Student: The target is a putative bacterial endonuclease: MSIKKSWVVYLVQCSDGSLYCGITTDMNRRLGEHNSGKGAKYTRSRRPVSLIASAFVPDRSTASKIECNIKRQPSGKKVETLNRCVRELASSAAQS
The starting nanobody, with each chain numbered sequentially, is: ELQLVESGGGLVQAGGSLTVSCAASGDTFNIEFLGWSRQAPGKERELVAEITSKGSIKYADTVKGRFTISRDNAKNTLYLQMNSLKPEDTAMYYCAAIQRLGRYQVALHWGQGTQVTVSG

Predicted structure:
């Protein structure tokens, strides 16, 4: 049985100032992948990227739901959306 | 890592009182939010009470005047004192925390819950 993995929803700022959202179980590895050209197509052409926000969450399903919500938001609202989603889960989570 | 364990649930008669506790252990630093939520069978989880790091306290309208949230920082324990209990208060009660890990990083934690059953 593998060790339980910690899921992270993250935002990186790209070289052009835009924000990219992803999820991972190892933030340091994923950031390295982005900056070495092994990450997403979006970030590959916009390196270097830097971590500007992240949240550890209980499971992958939660991370995916937050990622999806953030991706629908304009760049200027992505950090706010991450913080709001985390707080909503802490205060009054929707039923599964 | 931070771990939350709820306790103190049980069976109580309507009109009675009960206190549930949430013990935080492990890396208990920089907690910015602590709160209680509950989920009754067949219902959505709902906020019961919360305390922010600034000391602001909020209650759900359904429990105002009957429930009191409090915190003992020396014991790293969150409490919910429940008075004038009604059958409608029957639910699994969950503790949650948001922990600041860095300038831009947080972690959300939940406990496994403690059952409160109020009989008429």
């Amino acid at each position: 049985m593998s060790i339980k993995k910690s899921w992270v929803v993250y935002l990186v700022q790209c070289s052009d100032g835009s924000l990219y959202c992803g999820i991972t179980t190892d933030m340091n590895r994923r950031l390295g992948e982005h900056n070495s050209g092994k990450g997403a197509k979006y970030t590959r052409s916009r390196r270097p990227v830097s971590l500007i926000a992240s949240a550890f969450v209980p499971d992958r399903s939660t991370a995916s739901k937050i990622e999806c919500n953030i991706k629908r938001q304009p760049s200027g609202k992505k950090v706010e959306t991450l913080n709001r989603c985390v707080r909503e889960l802490a205060s009054s989570a929707a039923q599964s | 890592e931070l771990q939350l364990v709820e306790s103190g649930g049980g069976l109580v008669q309507a009109g009675g009182s009960l206190t549930v506790s949430c013990a935080a252990s492990g890396d208990t630093f920089n907690i910015e939010f602590l709160g209680w939520s509950r989920q009754a069978p067949g219902k959505e989880r709902e906020l019961v009470a919360e305390i922010t790091s600034k000391g602001s306290i909020k209650y759900a309208d359904t429990v105002k005047g009957r429930f009191t949230i409090s915190r003992d920082n020396a014991k790293n324990t969150l409490y919910l004192q429940m008075n004038s209990l009604k059958p409608e208060d029957t639910a699994m009660y969950y503790c949650a925390a948001i922990q600041r890990l860095g300038r831009y990083q947080v972690a959300l934690h939940w406990g496994q819950g403690t059952q409160v059953t109020v009989s008429g």

Tutor: None of these binders has been made or tested, so structures and outcomes alike are predictions.

Student: I'm worried the nanobody substitutions Ile98→Thr/Leu101→Ile might wreck binding. Should I be?

Tutor: Yes, predicted binding is far worse, with no reliable pose. Ile98 rests against target Val86, Arg87 and Ala90, and Leu101 against target Phe56. Polar threonine may suit that helix poorly, but either substitution could be responsible.

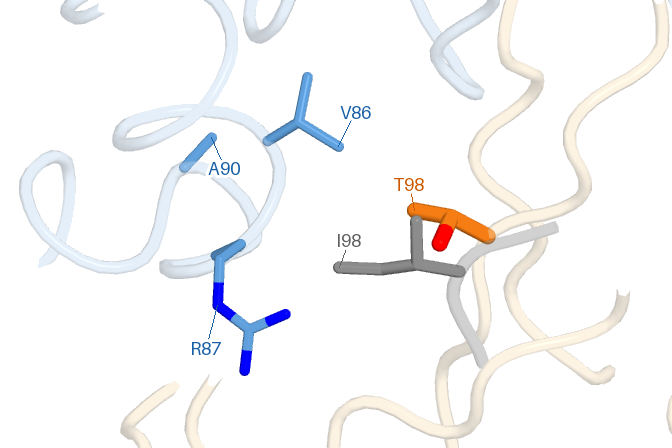
Ile98→Thr beside target Val86, Arg87 and Ala90, with the old side chain gray, the new orange and the target blue. Each close-up shows one of several predicted models, with close polar atoms joined by dashes; only those that persist from model to model count as bonds in the text.

Student: Would Val106→Pro/Ala107→Ser help or hurt the interaction?

Tutor: Hurt badly, with no convincing complex predicted. Val106 makes backbone hydrogen bonds with target Ser54 and Phe56, and Ala107 touches the latter. Proline lacks an amide hydrogen, so it probably disrupts this strand pairing.

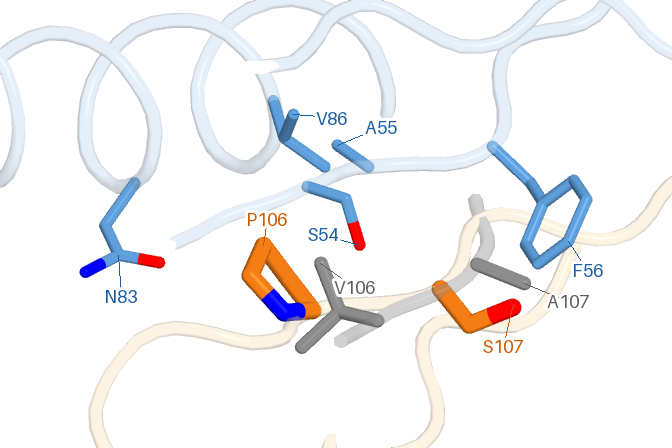
Val106→Pro/Ala107→Ser near target Ser54, Ala55 and Phe56.

Student: Predict the effect of Phe29→Ser/Phe33→Leu/Tyr104→Ile/Val106→Ile on complex formation.

Tutor: It is predicted to be favoured, and this candidate becomes the parent sequence. Ile104 adds target Leu51 to its contacts and Ile106 adds target Val86, both keeping their backbone bonds. Leu33 retains only target Arg87, and position 29 stays disengaged. Extra hydrophobic packing may explain the gain, though no substitution is isolated.

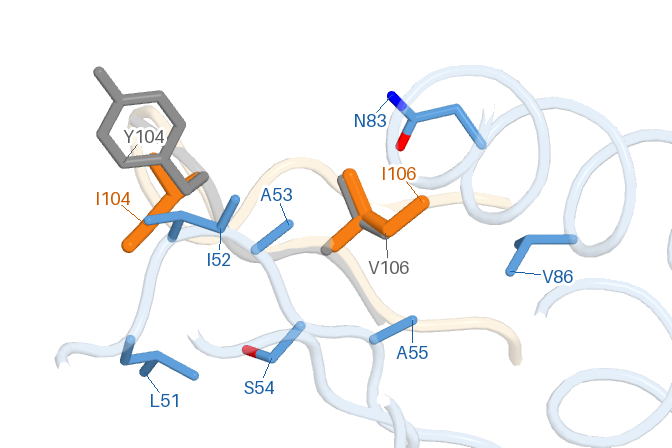
Tyr104→Ile/Val106→Ile near target Leu51, Ile52 and Val86.

Student: Should I worry about Leu33→Phe/Glu50→Thr/Leu101→Pro/Ile106→Leu?

Tutor: Yes, binding is predicted to worsen. Position 50 loses its salt bridge to target Arg87, and position 101 leaves target Phe56. Those losses may outweigh Leu106 reaching target Asn83.

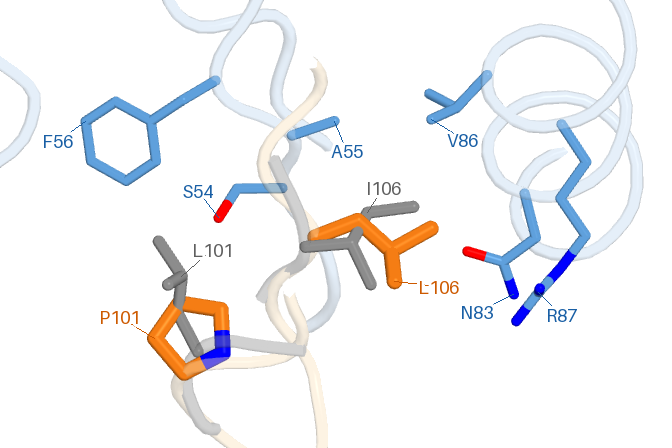
Leu101→Pro/Ile106→Leu near target Phe56, Asn83 and Val86.

Student: Would Gln105→Arg/Ile106→Pro help or hurt?

Tutor: Hurt greatly, and the prediction finds no dependable arrangement. Gln105 hydrogen-bonds to target Ser54, which arginine may not manage, and proline again probably breaks the strand pairing.

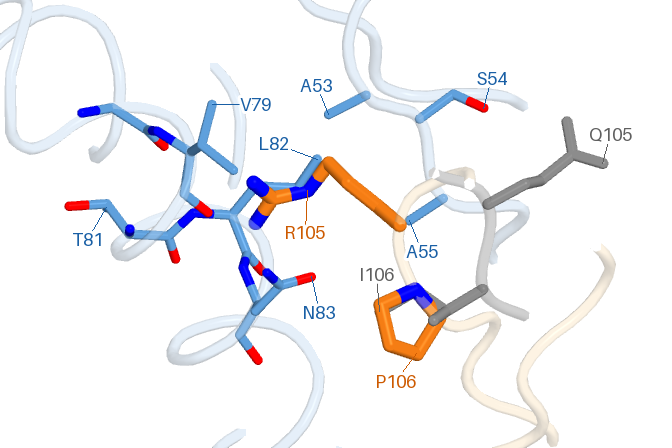
Gln105→Arg/Ile106→Pro, laid onto the parent's pose, near target Ser54 and Ala55.

Student: What does Thr52→Ile/Leu108→Ile do to complex formation?

Tutor: It is predicted to be strongly disfavoured. Ile108 keeps its backbone bond but trades target Pro58 for Val57 and Leu89. Binder position 52 stops grazing target Arg87, whose salt bridge moves from binder Glu50 to Glu32. These shifts hardly explain so large a drop.

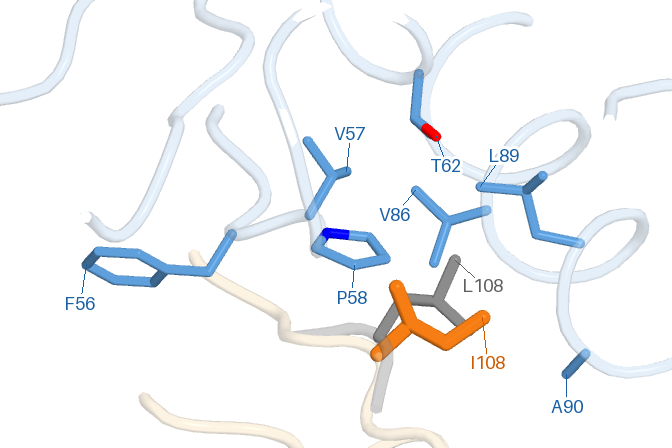
Leu108→Ile near target Val57, Pro58 and Leu89.

Student: Might Thr52→Lys/Ala96→Tyr wreck binding?

Tutor: No, predicted binding is about the same, and the parent sequence stays. Tyr96 reaches target Ser91 as well as Ala90, while binder Glu50 loses its bonds to target Arg87 and Ser91. Gains and losses may cancel.

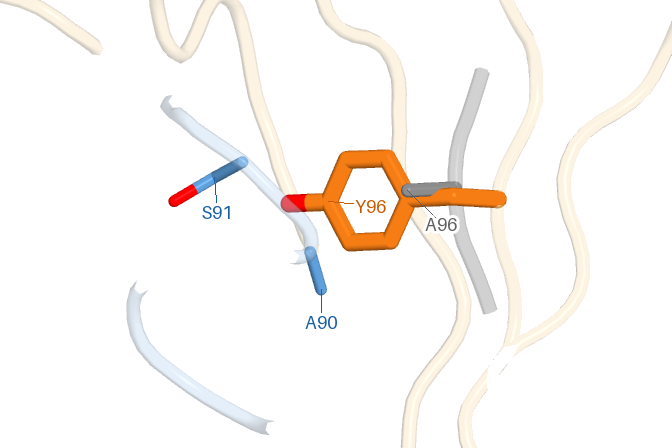
Ala96→Tyr beside target Ala90 and Ser91.

Student: Does Ser29→Phe/Leu33→Val/Lys54→Gly/Ile104→Tyr help or hurt?

Tutor: It is predicted to hurt. Tyr104 keeps its backbone bond but loses the packing against target Leu51 and Ile52. That seems the likeliest cause, since Val33 still meets target Arg87 and binder positions 29 and 54 make no lasting contact.

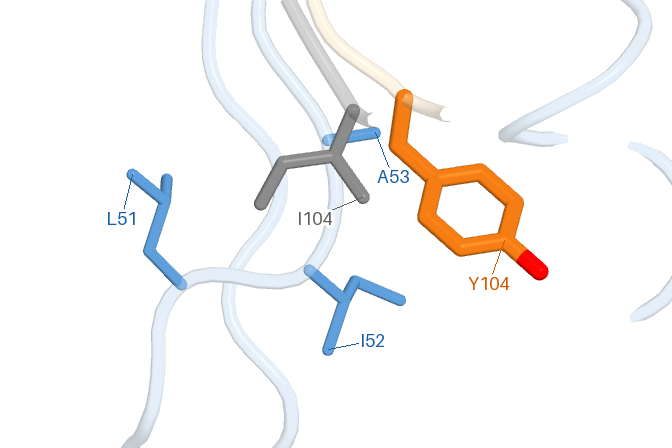
Ile104→Tyr beside target Leu51, Ile52 and Ala53.

Student: Predict the outcome of Ile104→Met/Ile106→Ser.

Tutor: Complex formation is expected to be disfavoured. Met104 shifts to target Ala53 and Val79, while small, polar Ser106 gives up target Ala55 and Val86. The backbone bonds survive, suggesting that side-chain packing matters too.

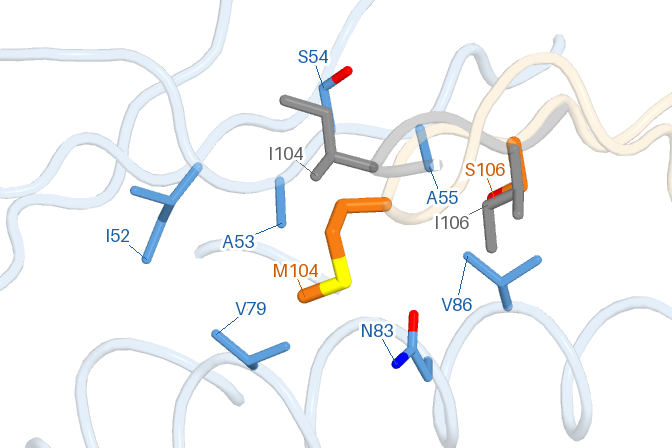
Ile104→Met/Ile106→Ser near target Ala53, Ala55, Val79 and Val86.

Student: I'm worried about Leu33→Pro/Leu101→Phe/Ile104→Glu/Ile106→Ala. Should I be?

Tutor: Yes, predicted binding falls sharply, leaving no trustworthy pose. Glutamate brings charge to where Ile104 meets target Leu51 and Ile52, alanine offers less packing, and proline may distort the backbone. Any could contribute.

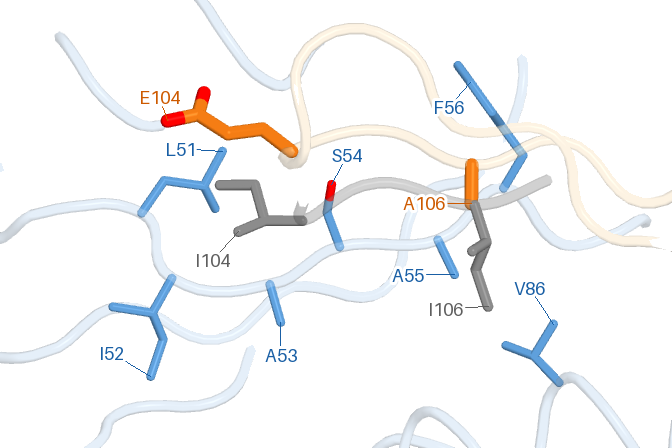
Ile104→Glu/Ile106→Ala near target Leu51, Ile52 and Val86.

Student: Would Leu33→Phe/Ala96→Pro/Ile98→Thr/Gln105→Phe help or hurt?

Tutor: Hurt severely, with the modelled placement left uncertain. Ala96 and Ile98 both meet target Ala90 in the parent sequence, so proline and threonine may disturb packing on that helix. Phenylalanine also cannot make Gln105's hydrogen bond to target Ser54.

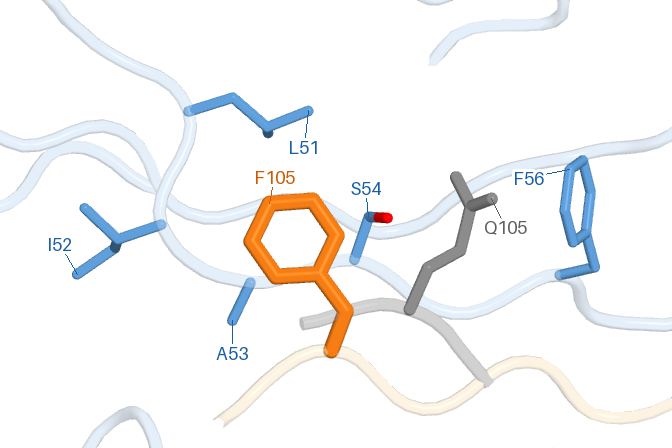
Gln105→Phe beside target Ser54 and Phe56.

Student: How does Ile98→Val/Ile106→Leu affect complex formation?

Tutor: It is predicted to be favoured, making this the parent sequence. Leu106 trades target Ala55 for Asn83 and keeps Val86, the only contact Val98 retains. Binder Leu108 gains target Val57, though binder Glu50 loses its salt bridge. The new side chains may fit better together around target Val86.

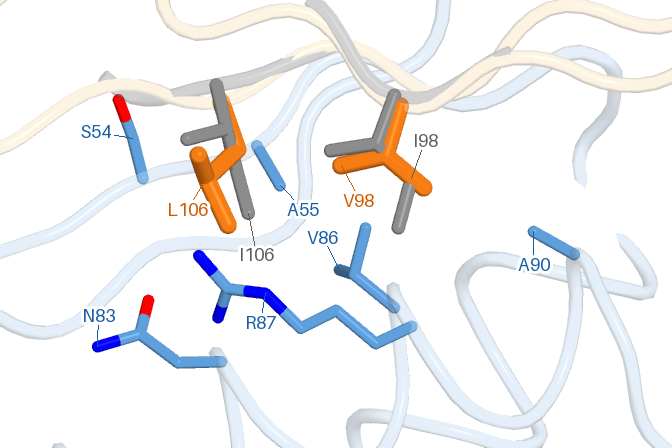
Ile98→Val/Ile106→Leu near target Asn83, Val86 and Arg87.

Student: Is Val98→Ile/Leu106→Val cause for worry?

Tutor: Yes, binding is predicted to worsen. Ile98 regains target Arg87 and Ala90, but Val106 withdraws from target Asn83 and Val86 to Ala55. Valine seems too short to reach from strand to helix.

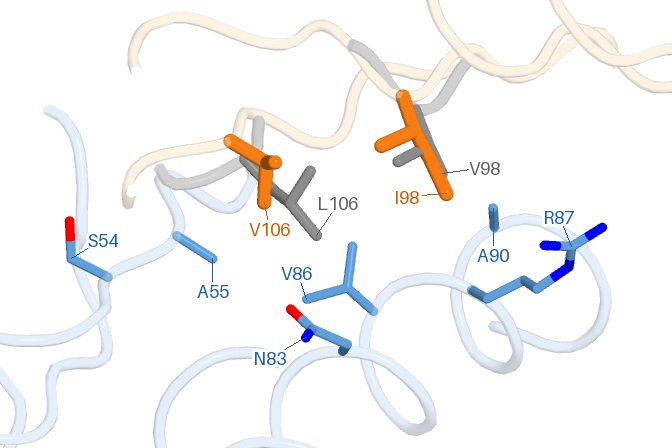
Val98→Ile/Leu106→Val near target Ala55, Asn83 and Val86.

Student: Would Ser56→Thr/Val98→Ile/Ile104→Val/Leu106→Ile help or hurt?

Tutor: Hurt considerably, by prediction. Ile106 exchanges target Asn83 for Ala55, and binder Leu108 loses target Val57. Yet Val104 keeps its partners, Ile98 gains some and Thr56 stays uninvolved, so the contacts don't explain the size of the loss.

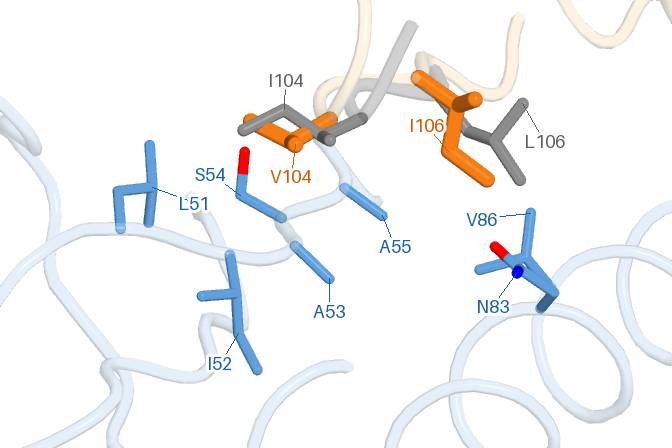
Ile104→Val/Leu106→Ile near target Leu51, Ile52 and Asn83.

Student: Predict the outcome of Ser29→Phe/Gly102→Ser/Ile104→Thr/Leu106→Ile.

Tutor: Complex formation is predicted to be disfavoured. Thr104 loses target Leu51, whereas Ile106 keeps the helix contacts and positions 29 and 102 remain disengaged. A smaller, more polar residue at 104 is the plausible cause.

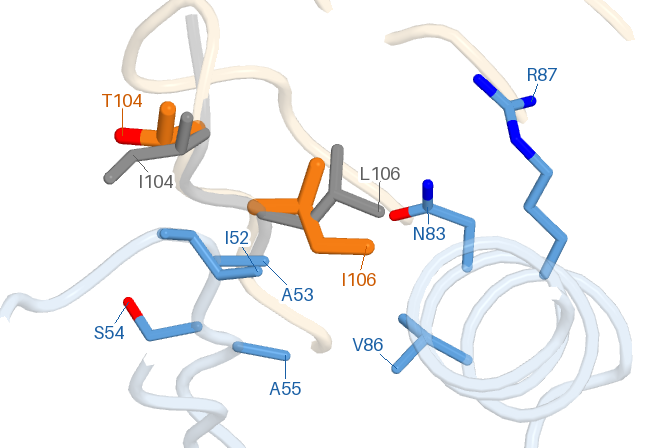
Ile104→Thr/Leu106→Ile near target Ile52, Asn83 and Val86.

Student: Should I fear for binding with Glu32→Asp/Leu33→Phe/Ala96→Lys/Leu106→Ile?

Tutor: Yes, it is predicted to be much weaker. The shorter Asp32 loses the salt bridge to target Arg87, which Phe33 now touches. Lys96 puts charge against nonpolar target Ala90, which may add to the cost.

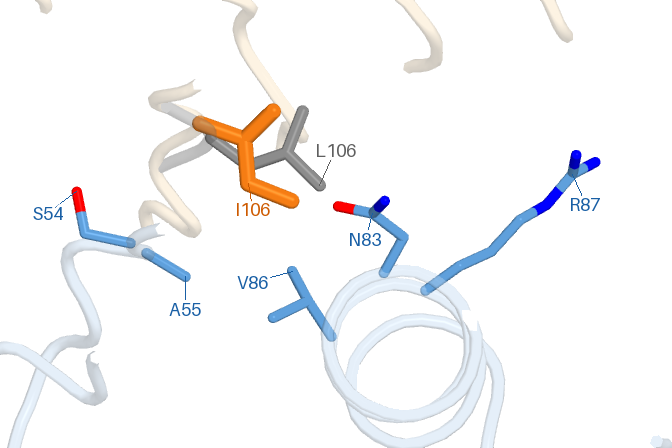
Leu106→Ile near target Ala55, Asn83 and Val86.

Student: Does Ala96→Val/Ile104→Ser help or hurt?

Tutor: It is expected to hurt. Val96 still meets target Ala90. Ser104 gains a hydrogen bond to the backbone of target Ile52 but stops packing against that residue and target Leu51, apparently a poor trade.

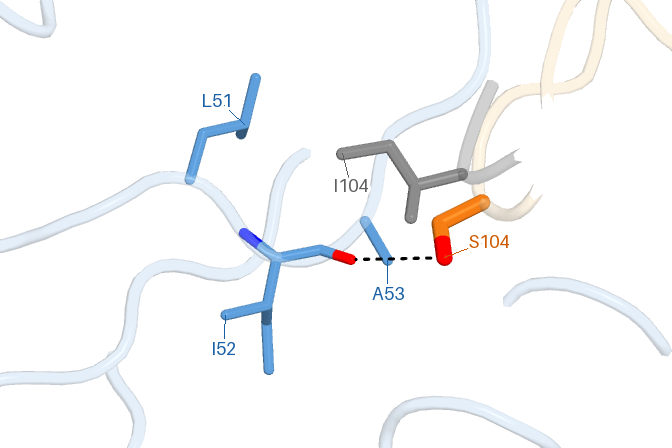
Ile104→Ser beside target Leu51, Ile52 and Ala53.

Student: What happens to complex formation with Glu50→Ala/Ala96→Leu/Ile104→Leu/Gln105→Tyr?

Tutor: It is predicted to be heavily disfavoured, without a credible pose. Alanine cannot keep Glu50's hydrogen bond to target Ser91, and Leu96 might crowd target Ala90, although the larger tyrosine is tolerated there in another candidate. The cause is unresolved.

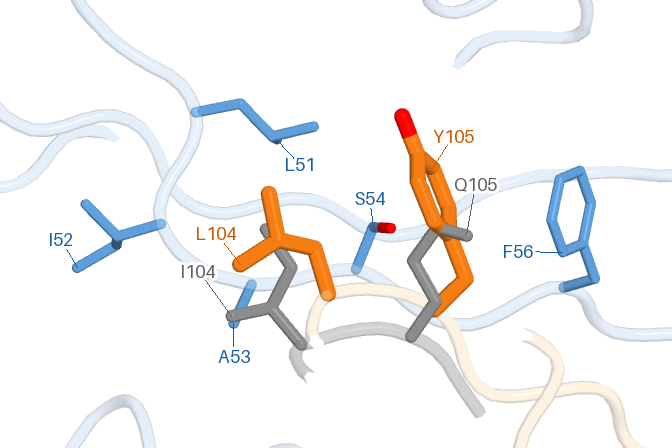
Ile104→Leu/Gln105→Tyr near target Leu51, Ile52 and Ser54.

Student: I'm worried Ile104→Leu/Leu108→Asp might wreck binding. Should I be?

Tutor: Yes, predicted binding is far worse, and no clear pose emerges. Leu108 nestles among target Val57, Pro58, Leu89 and Ala90, where burying aspartate's charge is probably costly. Leu104 may share the blame, since both candidates carrying it fare badly.

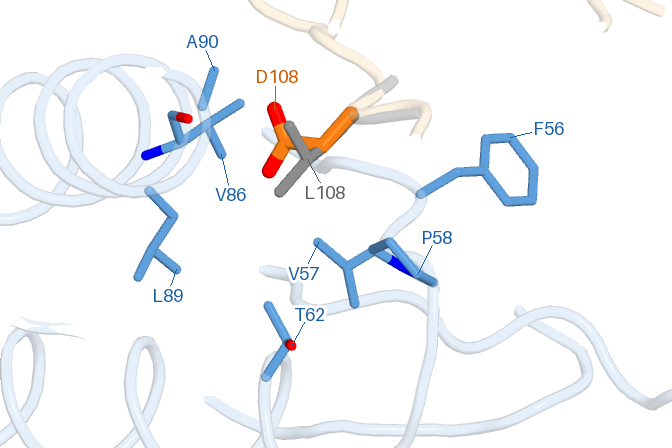
Leu108→Asp, laid onto the parent's pose, near target Val57, Pro58, Leu89 and Ala90.

Student: Which candidate is best overall?

Tutor: The one carrying Phe29→Ser/Phe33→Leu/Ile98→Val/Tyr104→Ile/Val106→Leu relative to the start. It is predicted to bind far better, with moderate confidence in the modelled interface. Its sequence is: ELQLVESGGGLVQAGGSLTVSCAASGDTSNIELLGWSRQAPGKERELVAEITSKGSIKYADTVKGRFTISRDNAKNTLYLQMNSLKPEDTAMYYCAAVQRLGRIQLALHWGQGTQVTVSG

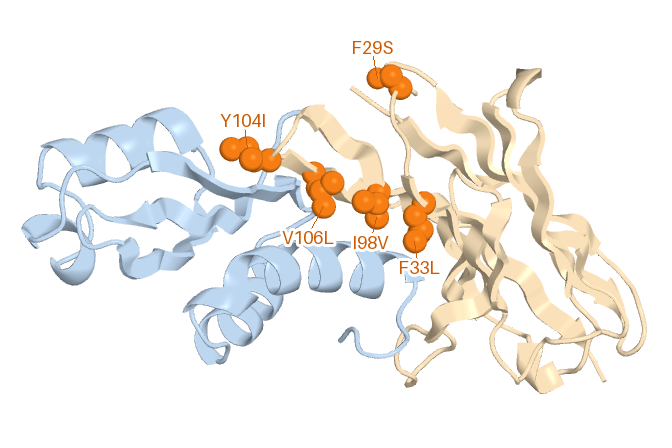
The whole final complex, target pale blue and binder pale orange, with side chains that differ from the start as orange spheres.

Student: So what does this target want from a binder?

Tutor: The predictions favour a CDR3 loop whose backbone, at 104, 106 and 108, pairs with the target strand at Ser54 and Phe56 while its side chains pack hydrophobically. They prefer Ile104 against target Leu51 and Ile52, Leu106 with Val98 around target Val86, and Leu108 among target Val57, Pro58, Leu89 and Ala90. Around that core, they favour an acidic side chain reaching target Arg87, as Glu32 does, with Glu50 hydrogen-bonding to target Ser91 and Leu101 against target Phe56.

They disfavour proline at 106, small or polar residues at 104 and 106, and charge in the hydrophobic patches. Because the substitutions come in groups, each single-position preference remains an inference.